User: A phenylalanine sits in a loop at the edge of this site on a bacterial winged helix DNA-binding protein. How does a 68-residue minibinder meet it?

Target: MDEPTKLDNSIRFGPRLGYASRQWRRAVDERLQPFGLTEATWLPLLHIARNEPLRQKDLAEVVGIECSTLVRLIDALDNGGLIKRVPDGDDRRAKLLSLTPSGRLLVGKVEAAAAVIRRQIFAGISEEELAIALNVIERICDGLNRTWTQDPEDAV

Starting binder: SPLTEEERREREIERLQEILVILFEEADAVPPGDKKRKQEVYDRIRAVFERADELIGNKKWYSFLKNQ

Co-folded model of the target and the binder:
Amino acid sequence: MDEPTKLDNSIRFGPRLGYASRQWRRAVDERLQPFGLTEATWLPLLHIARNEPLRQKDLAEVVGIECSTLVRLIDALDNGGLIKRVPDGDDRRAKLLSLTPSGRLLVGKVEAAAAVIRRQIFAGISEEELAIALNVIERICDGLNRTWTQDPEDAV
Amino acid sequence: SPLTEEERREREIERLQEILVILFEEADAVPPGDKKRKQEVYDRIRAVFERADELIGNKKWYSFLKNQ
């Protein structure tokens, strides 16, 4: 295979981004697994921590699982005392998710392991390089949101 | 004014989280063949987890984690 060019980089970027994300999550999981903390538990909690109060339906989209499967996970997290459900305004059937103090503590344990990984990974990467990479990733997300989230009613 | 019980608990949890970062770094630095040292560091991490759980009275999630 010839050395990559700028055109080759645009083709390779998506697969490499996916691989890096999976390897980062694996690195966190490996450090937490001896202590009984699994990605199936801490990943939903991280999303809630960053976006609380969060609707259950929105969590399903982010995690990428069916709503029926998510209901069982949420029930387990609630029964474990990690999350709480509150009514969304006047609609008593719509529930908002937030962390309990126990849930925040679990996220803190995850964050401690993640901090070590960030230090190791970024030791050879300058702040300038990191800022550029983050800006590129954010611009990709913006472009996908416009394409993905464009209102279908505009086509009517 | 004096710290409330809640504020003291929050400060202690923050201190424990700082200790966890140090201990995870120590665990990563243990050579792969030094299983005894690795276990000693893991035992310290477990003790910090338990101390933090005690501070907030957290018993329910132990059962949840066991079933994962």

Advisor: The binder's helix 2 gathers around that residue, the target's Phe35. Helix 1 lies along the target helix bearing Lys109, Ala112 and Arg119, and helix 3 reaches the target's Leu37 and Leu82. Structures and outcomes alike are computer predictions, with nothing measured in a lab.

User: What does the first round, Y42E/R46K/W61F/L65F, do?

Advisor: It ranks worse than the start. The binder's Trp61 lay against target Leu37, Leu82, Leu106 and Lys109, but neither new phenylalanine finds a steady partner. Lys46 also lacks the arginine's hydrogen bond to target Pro34's backbone.

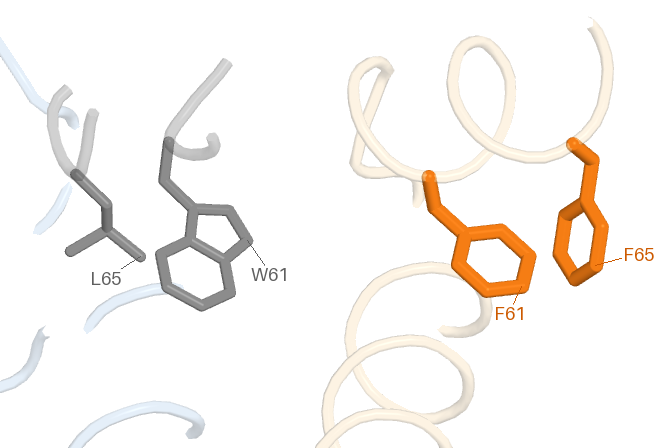
W61F/L65F, with old side chains gray and new ones orange; target residues, blue elsewhere, are too distant to draw. Dashes in these pictures mark polar contacts in a single prediction; the text counts only contacts that most of the models share.

User: And L20M/V21I/F49Y/D53Q?

Advisor: Computed binding goes down. The binder's Tyr49 leaves target Phe35 and Leu37 for Leu105 and Leu106, Met20 loses target Ala112, and neutral Gln53 gives up the salt bridge to target Lys109.

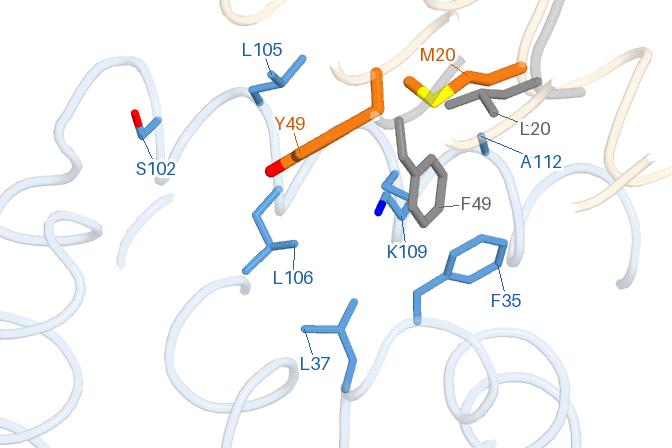
F49Y/L20M near target Phe35, Lys109 and Ala112.

User: What about A52S/W61L/F64W/L65F?

Advisor: It outperforms the start in silico and becomes the running best. In the binder, Leu61 retreats to target Ser102, while Phe65 spreads over target Leu37, Thr41, Leu82 and Leu106, and Trp64 adds target Gly80. Ser52 stays on target Leu105. L65F made no steady contact in round one, so its fit probably depends on its neighbors.

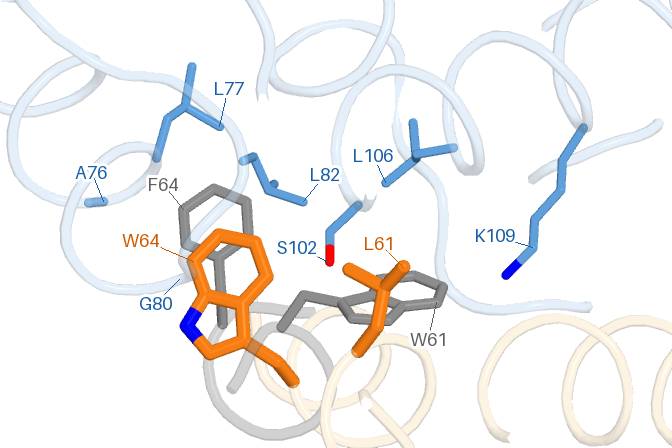
F64W/W61L near target Leu77, Gly80, Leu82 and Ser102.

User: From there, R46F/Y62V?

Advisor: This is expected to be a weaker binder. Its Phe46 still meets target Phe35, but short Val62 loses the tyrosine's contact with that ring, perhaps leaving it less covered.

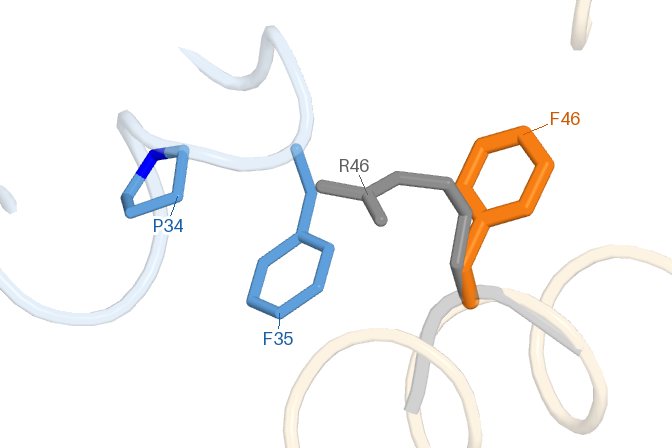
R46F beside target Pro34 and Phe35.

User: How does I13Y/Q17E/F24L/R46W fare?

Advisor: It ranks far worse, with no reliable placement on the target. The binder's Phe24 had bridged target Arg31, Phe35, Ala112 and Ala113, and Gln17 had hydrogen-bonded to target Gly108's backbone. Leucine may underfill that space, and glutamate lacks glutamine's hydrogen-bond donor.

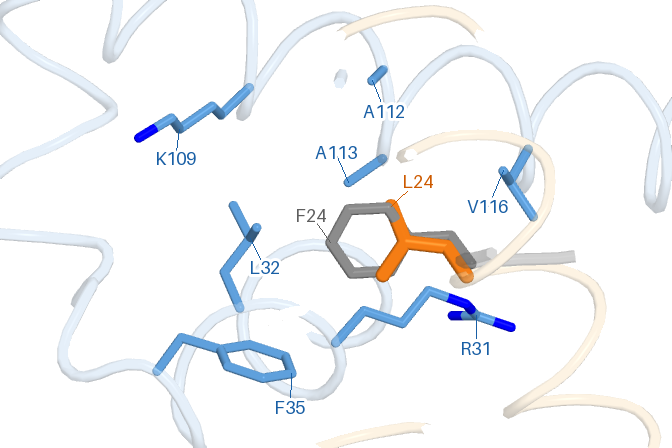
F24L among target Arg31, Phe35, Ala112 and Ala113.

User: And D28W/F49Y/I56D/Y62I?

Advisor: Computed binding falls sharply, and the docking becomes uncertain. The binder gives up Asp28's salt bridge to target Arg31 and hydrogen bond to Gln120. Position 56 also gains a charge where it touched the target's oily Leu105.

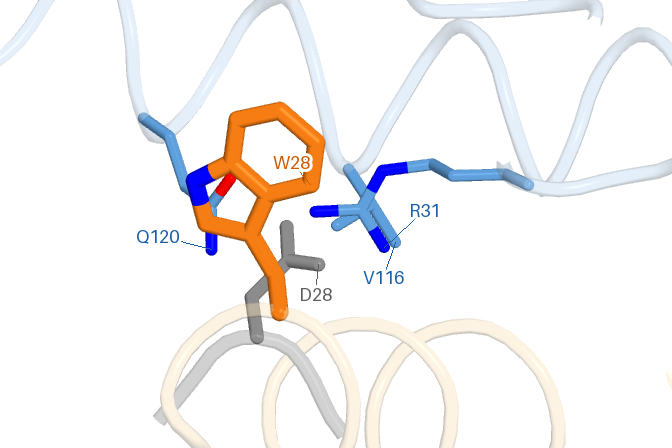
D28W near target Arg31, Val116 and Gln120.

User: What happens with L20F/E25G/F49D/I56F?

Advisor: It is predicted to bind much more weakly. The binder's Gly25 cannot pair with target Arg119, and Tyr42 and Arg46 come off target Phe35. Asp49 forms a salt bridge with target Lys109, apparently too little compensation.

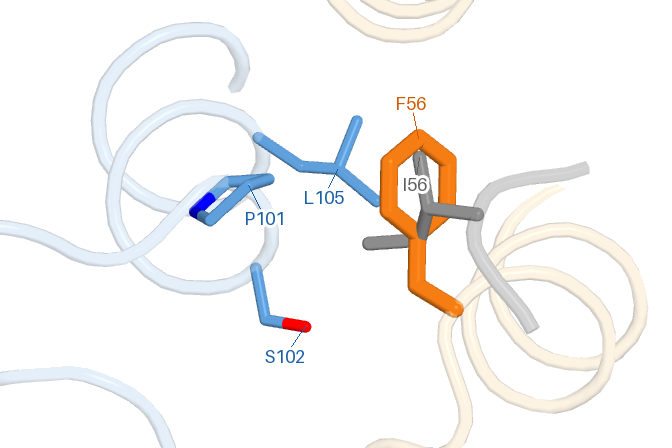
I56F near target Pro101, Ser102 and Leu105.

User: And V21Q/R46H/D53L/F65Q?

Advisor: It underperforms heavily in silico. The binder's polar Gln65 abandons the leucine-rich patch that phenylalanine covered, His46 only grazes target Phe35, and Phe49 slips off that ring. The salt bridge to target Lys109 goes too.

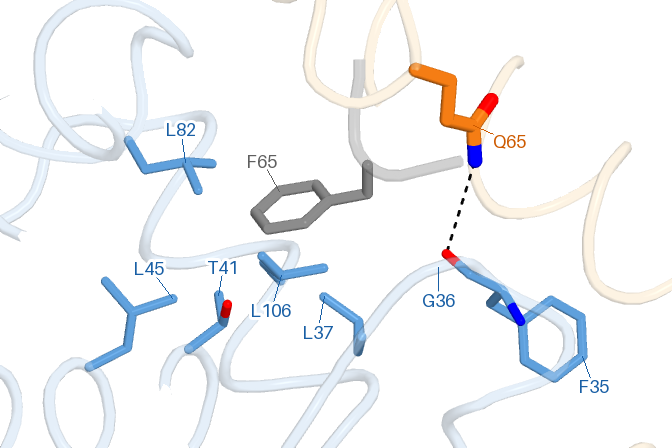
F65Q near target Leu37, Leu82 and Leu106.

User: What of E25N/R46L/F49D/W64Y?

Advisor: It ranks far worse, and the model cannot place it with confidence. The binder loses the charge that paired with target Arg119 and trades a ring beside target Phe35 and Leu37 for an acid. Either could contribute.

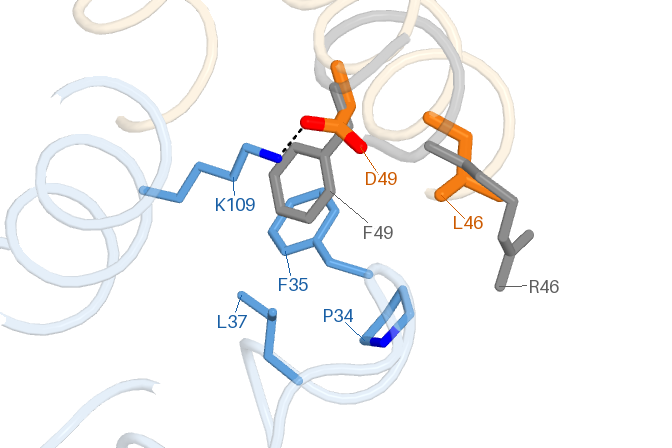
F49D/R46L near target Phe35, Leu37 and Lys109.

User: And the pair E25K/F49H?

Advisor: A much weaker binder is expected. Its Lys25 puts a positive charge near target Arg119, likely turning attraction into repulsion. The more polar His49 keeps target Phe35 and Lys109 but loses Leu37.

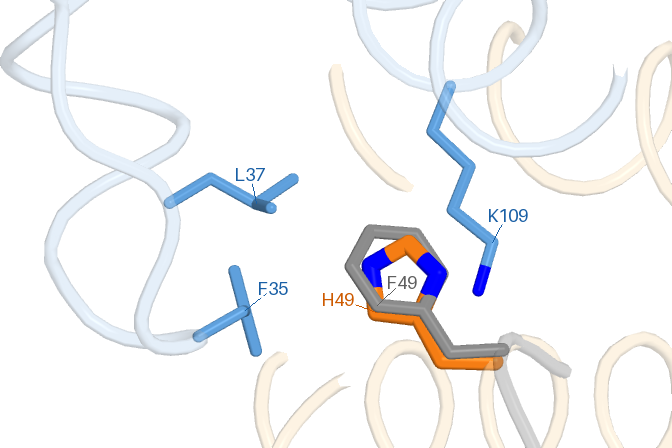
F49H near target Phe35, Leu37 and Lys109.

User: How about Y42F/S52T?

Advisor: Computed binding goes down. The binder's Phe42 still touches target Pro34 and Phe35, and Thr52 still touches target Leu105. Gln17 loses its hydrogen bond to target Gly108, but the local contacts offer no explanation.

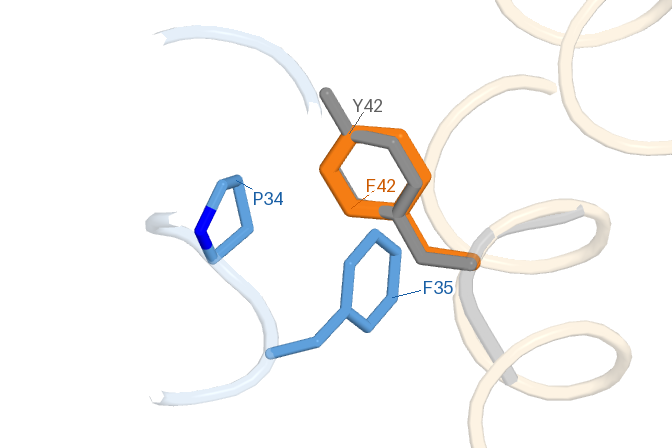
Y42F beside target Pro34 and Phe35.

User: And V21I/D28V/Y42F/L61I?

Advisor: It ranks far worse. The binder's Ile21 and Phe42 keep their partners, and Ile61 adds target Leu82. Val28, however, cannot make aspartate's polar links to target Arg31 and Gln120, the likeliest cost.

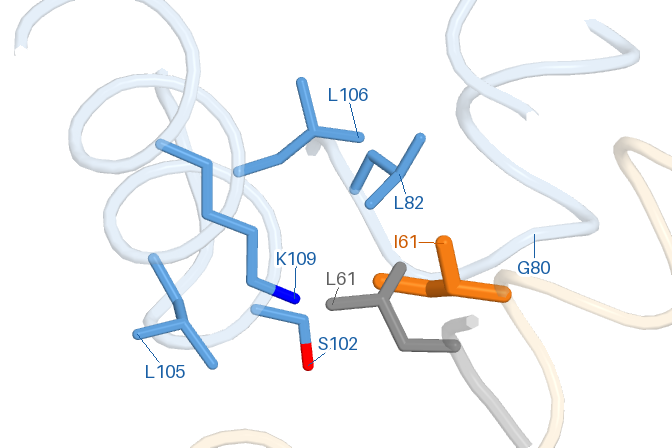
L61I near target Leu82 and Ser102.

User: What does D53I/K60R do?

Advisor: It is predicted to bind more tightly and becomes the running best. The binder's Ile53 trades the salt bridge with target Lys109 for nonpolar contact with Leu105, while Ser52 now hydrogen-bonds to that lysine. Arg60 hydrogen-bonds to target Asn79's backbone, where lysine had no steady partner, and Asn58 gains a bond to target Gly80's backbone. The two swaps' shares cannot be separated.

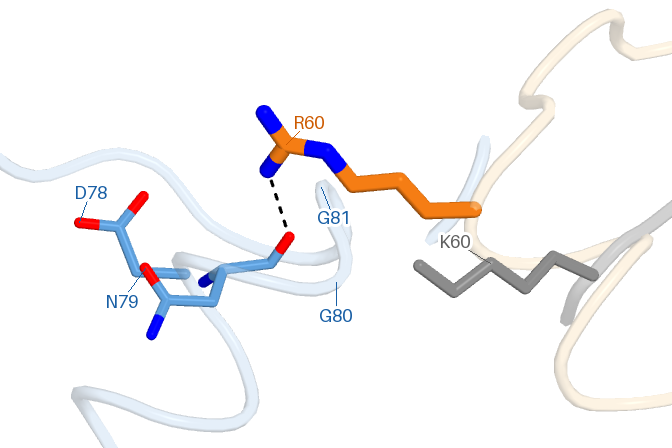
K60R near target Asp78, Asn79 and Gly80.

User: On that design, I56L/N58L?

Advisor: Computed binding drops steeply, leaving no dependable binding mode. A leucine side chain cannot reproduce binder Asn58's hydrogen bonds to target Gly80 and Ser102. Leu56, branched differently from isoleucine, may also fit target Pro101 and Leu105 less well.

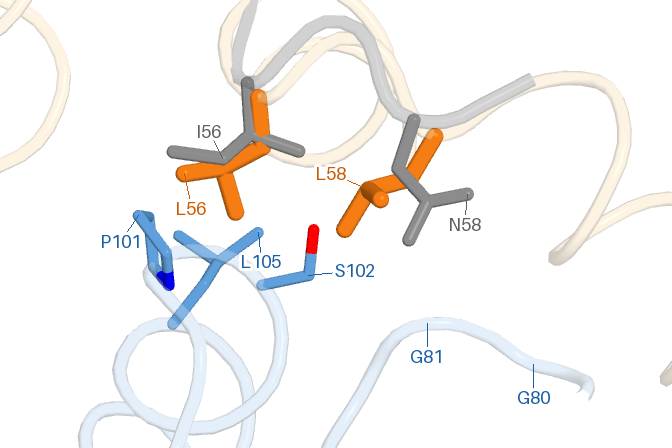
N58L/I56L overlaid near target Gly80, Pro101, Ser102 and Leu105.

User: And N58D/K59P?

Advisor: It ranks about the same, so the running best stands. The binder's Asp58 loses target Gly80 but keeps the hydrogen bond to Ser102, suggesting that a small polar group suffices. Position 59 has no lasting target contact either way.

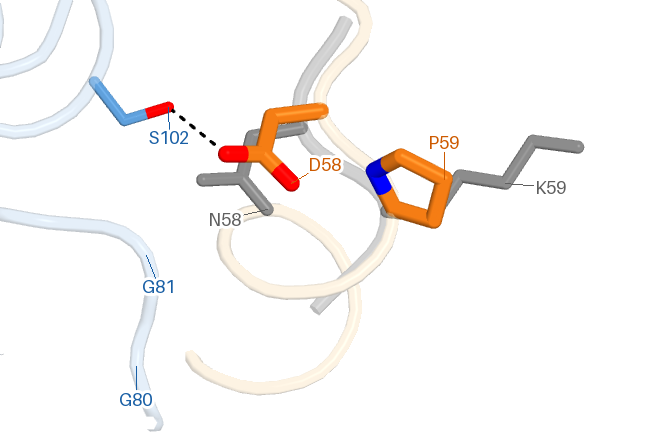
N58D/K59P near target Gly80, Gly81 and Ser102.

User: What about F24I/E25W/N58D/F65L?

Advisor: It underperforms badly in silico, with no trustworthy pose. N58D was just tolerated and the binder's Phe65 now only brushes the target. Suspicion therefore falls on losing Phe24's broad packing and Glu25's salt bridge to target Arg119.

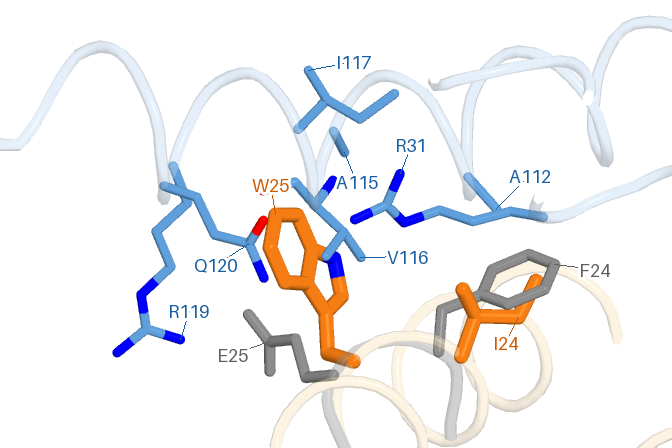
F24I/E25W overlaid near target Arg31, Ala112, Val116 and Arg119.

User: And F24Y/E25D/Y42H/R46Y?

Advisor: It is predicted to bind far more weakly, and its position is unresolved. The binder's Tyr24 brings a hydroxyl to a mostly nonpolar spot, and Asp25 may be too short for target Arg119. Both other swaps alter side chains that touched target Phe35.

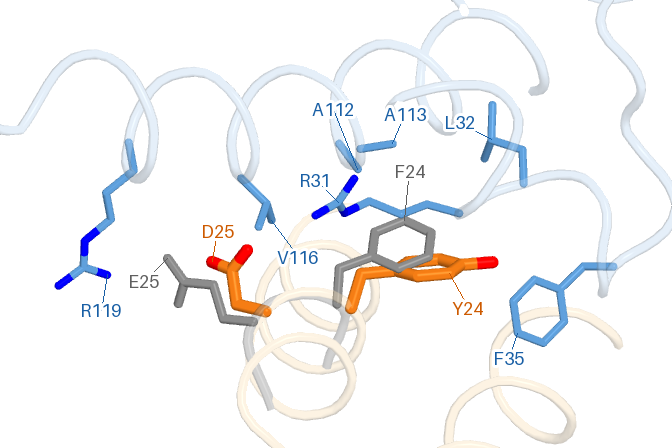
F24Y/E25D overlaid near target Leu32, Ala113 and Arg119.

User: How does E25I/D28S/R46M/F49Y do?

Advisor: It ranks far worse, again without a credible pose. The binder loses the acids that paired with target Arg119 and Arg31, while two side chains against target Phe35 change as well.

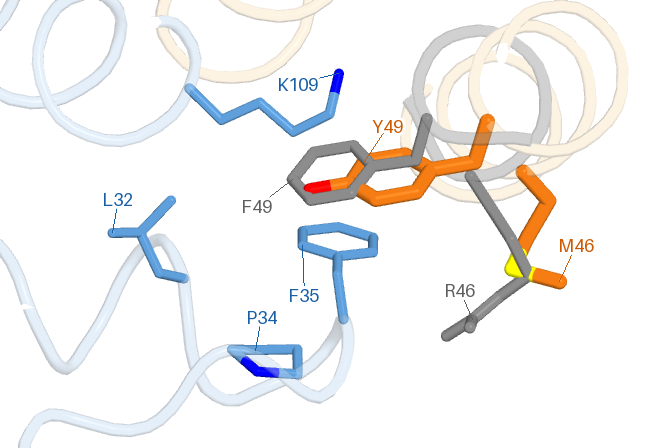
F49Y/R46M overlaid near target Pro34, Phe35 and Lys109.

User: Which design is best overall?

Advisor: The one carrying A52S/W61L/F64W/L65F and D53I/K60R. It ranks better than the start, with a confidently modelled interface.

Final binder: SPLTEEERREREIERLQEILVILFEEADAVPPGDKKRKQEVYDRIRAVFERSIELIGNKRLYSWFKNQ

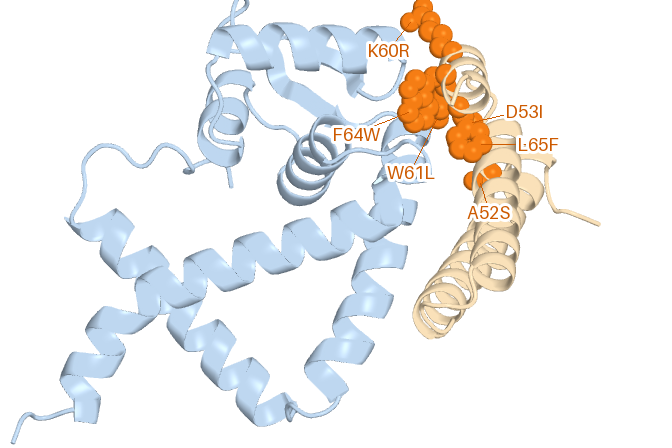
The final complex, with the target pale blue, the binder pale orange and changed side chains as orange spheres.

User: So what does this target want?

Advisor: On binder helix 1, the predictions favor Phe24 against target Leu32, Ala112 and Ala113, with nonpolar Leu20 and Val21 alongside. They favor acids facing the target's arginines: Glu25 for Arg119 and Asp28 for Arg31.

On helix 2, they favor surrounding target Phe35 with Tyr42, Ile45, Arg46 and Phe49, and covering target Leu105 with Ile53 and Ile56. A salt bridge to target Lys109 appears dispensable.

Beyond that, they favor a small polar residue at binder position 58 for target Ser102, and Arg60 near target Asn79. Hydrophobic residues at 61, 64 and 65 are favored too, though their contacts shift between models.

They disfavor removing or reversing the two acids, replacing Phe24, and adding polarity at 49 or 56. Because the swaps always come in groups, each of these preferences is an inference.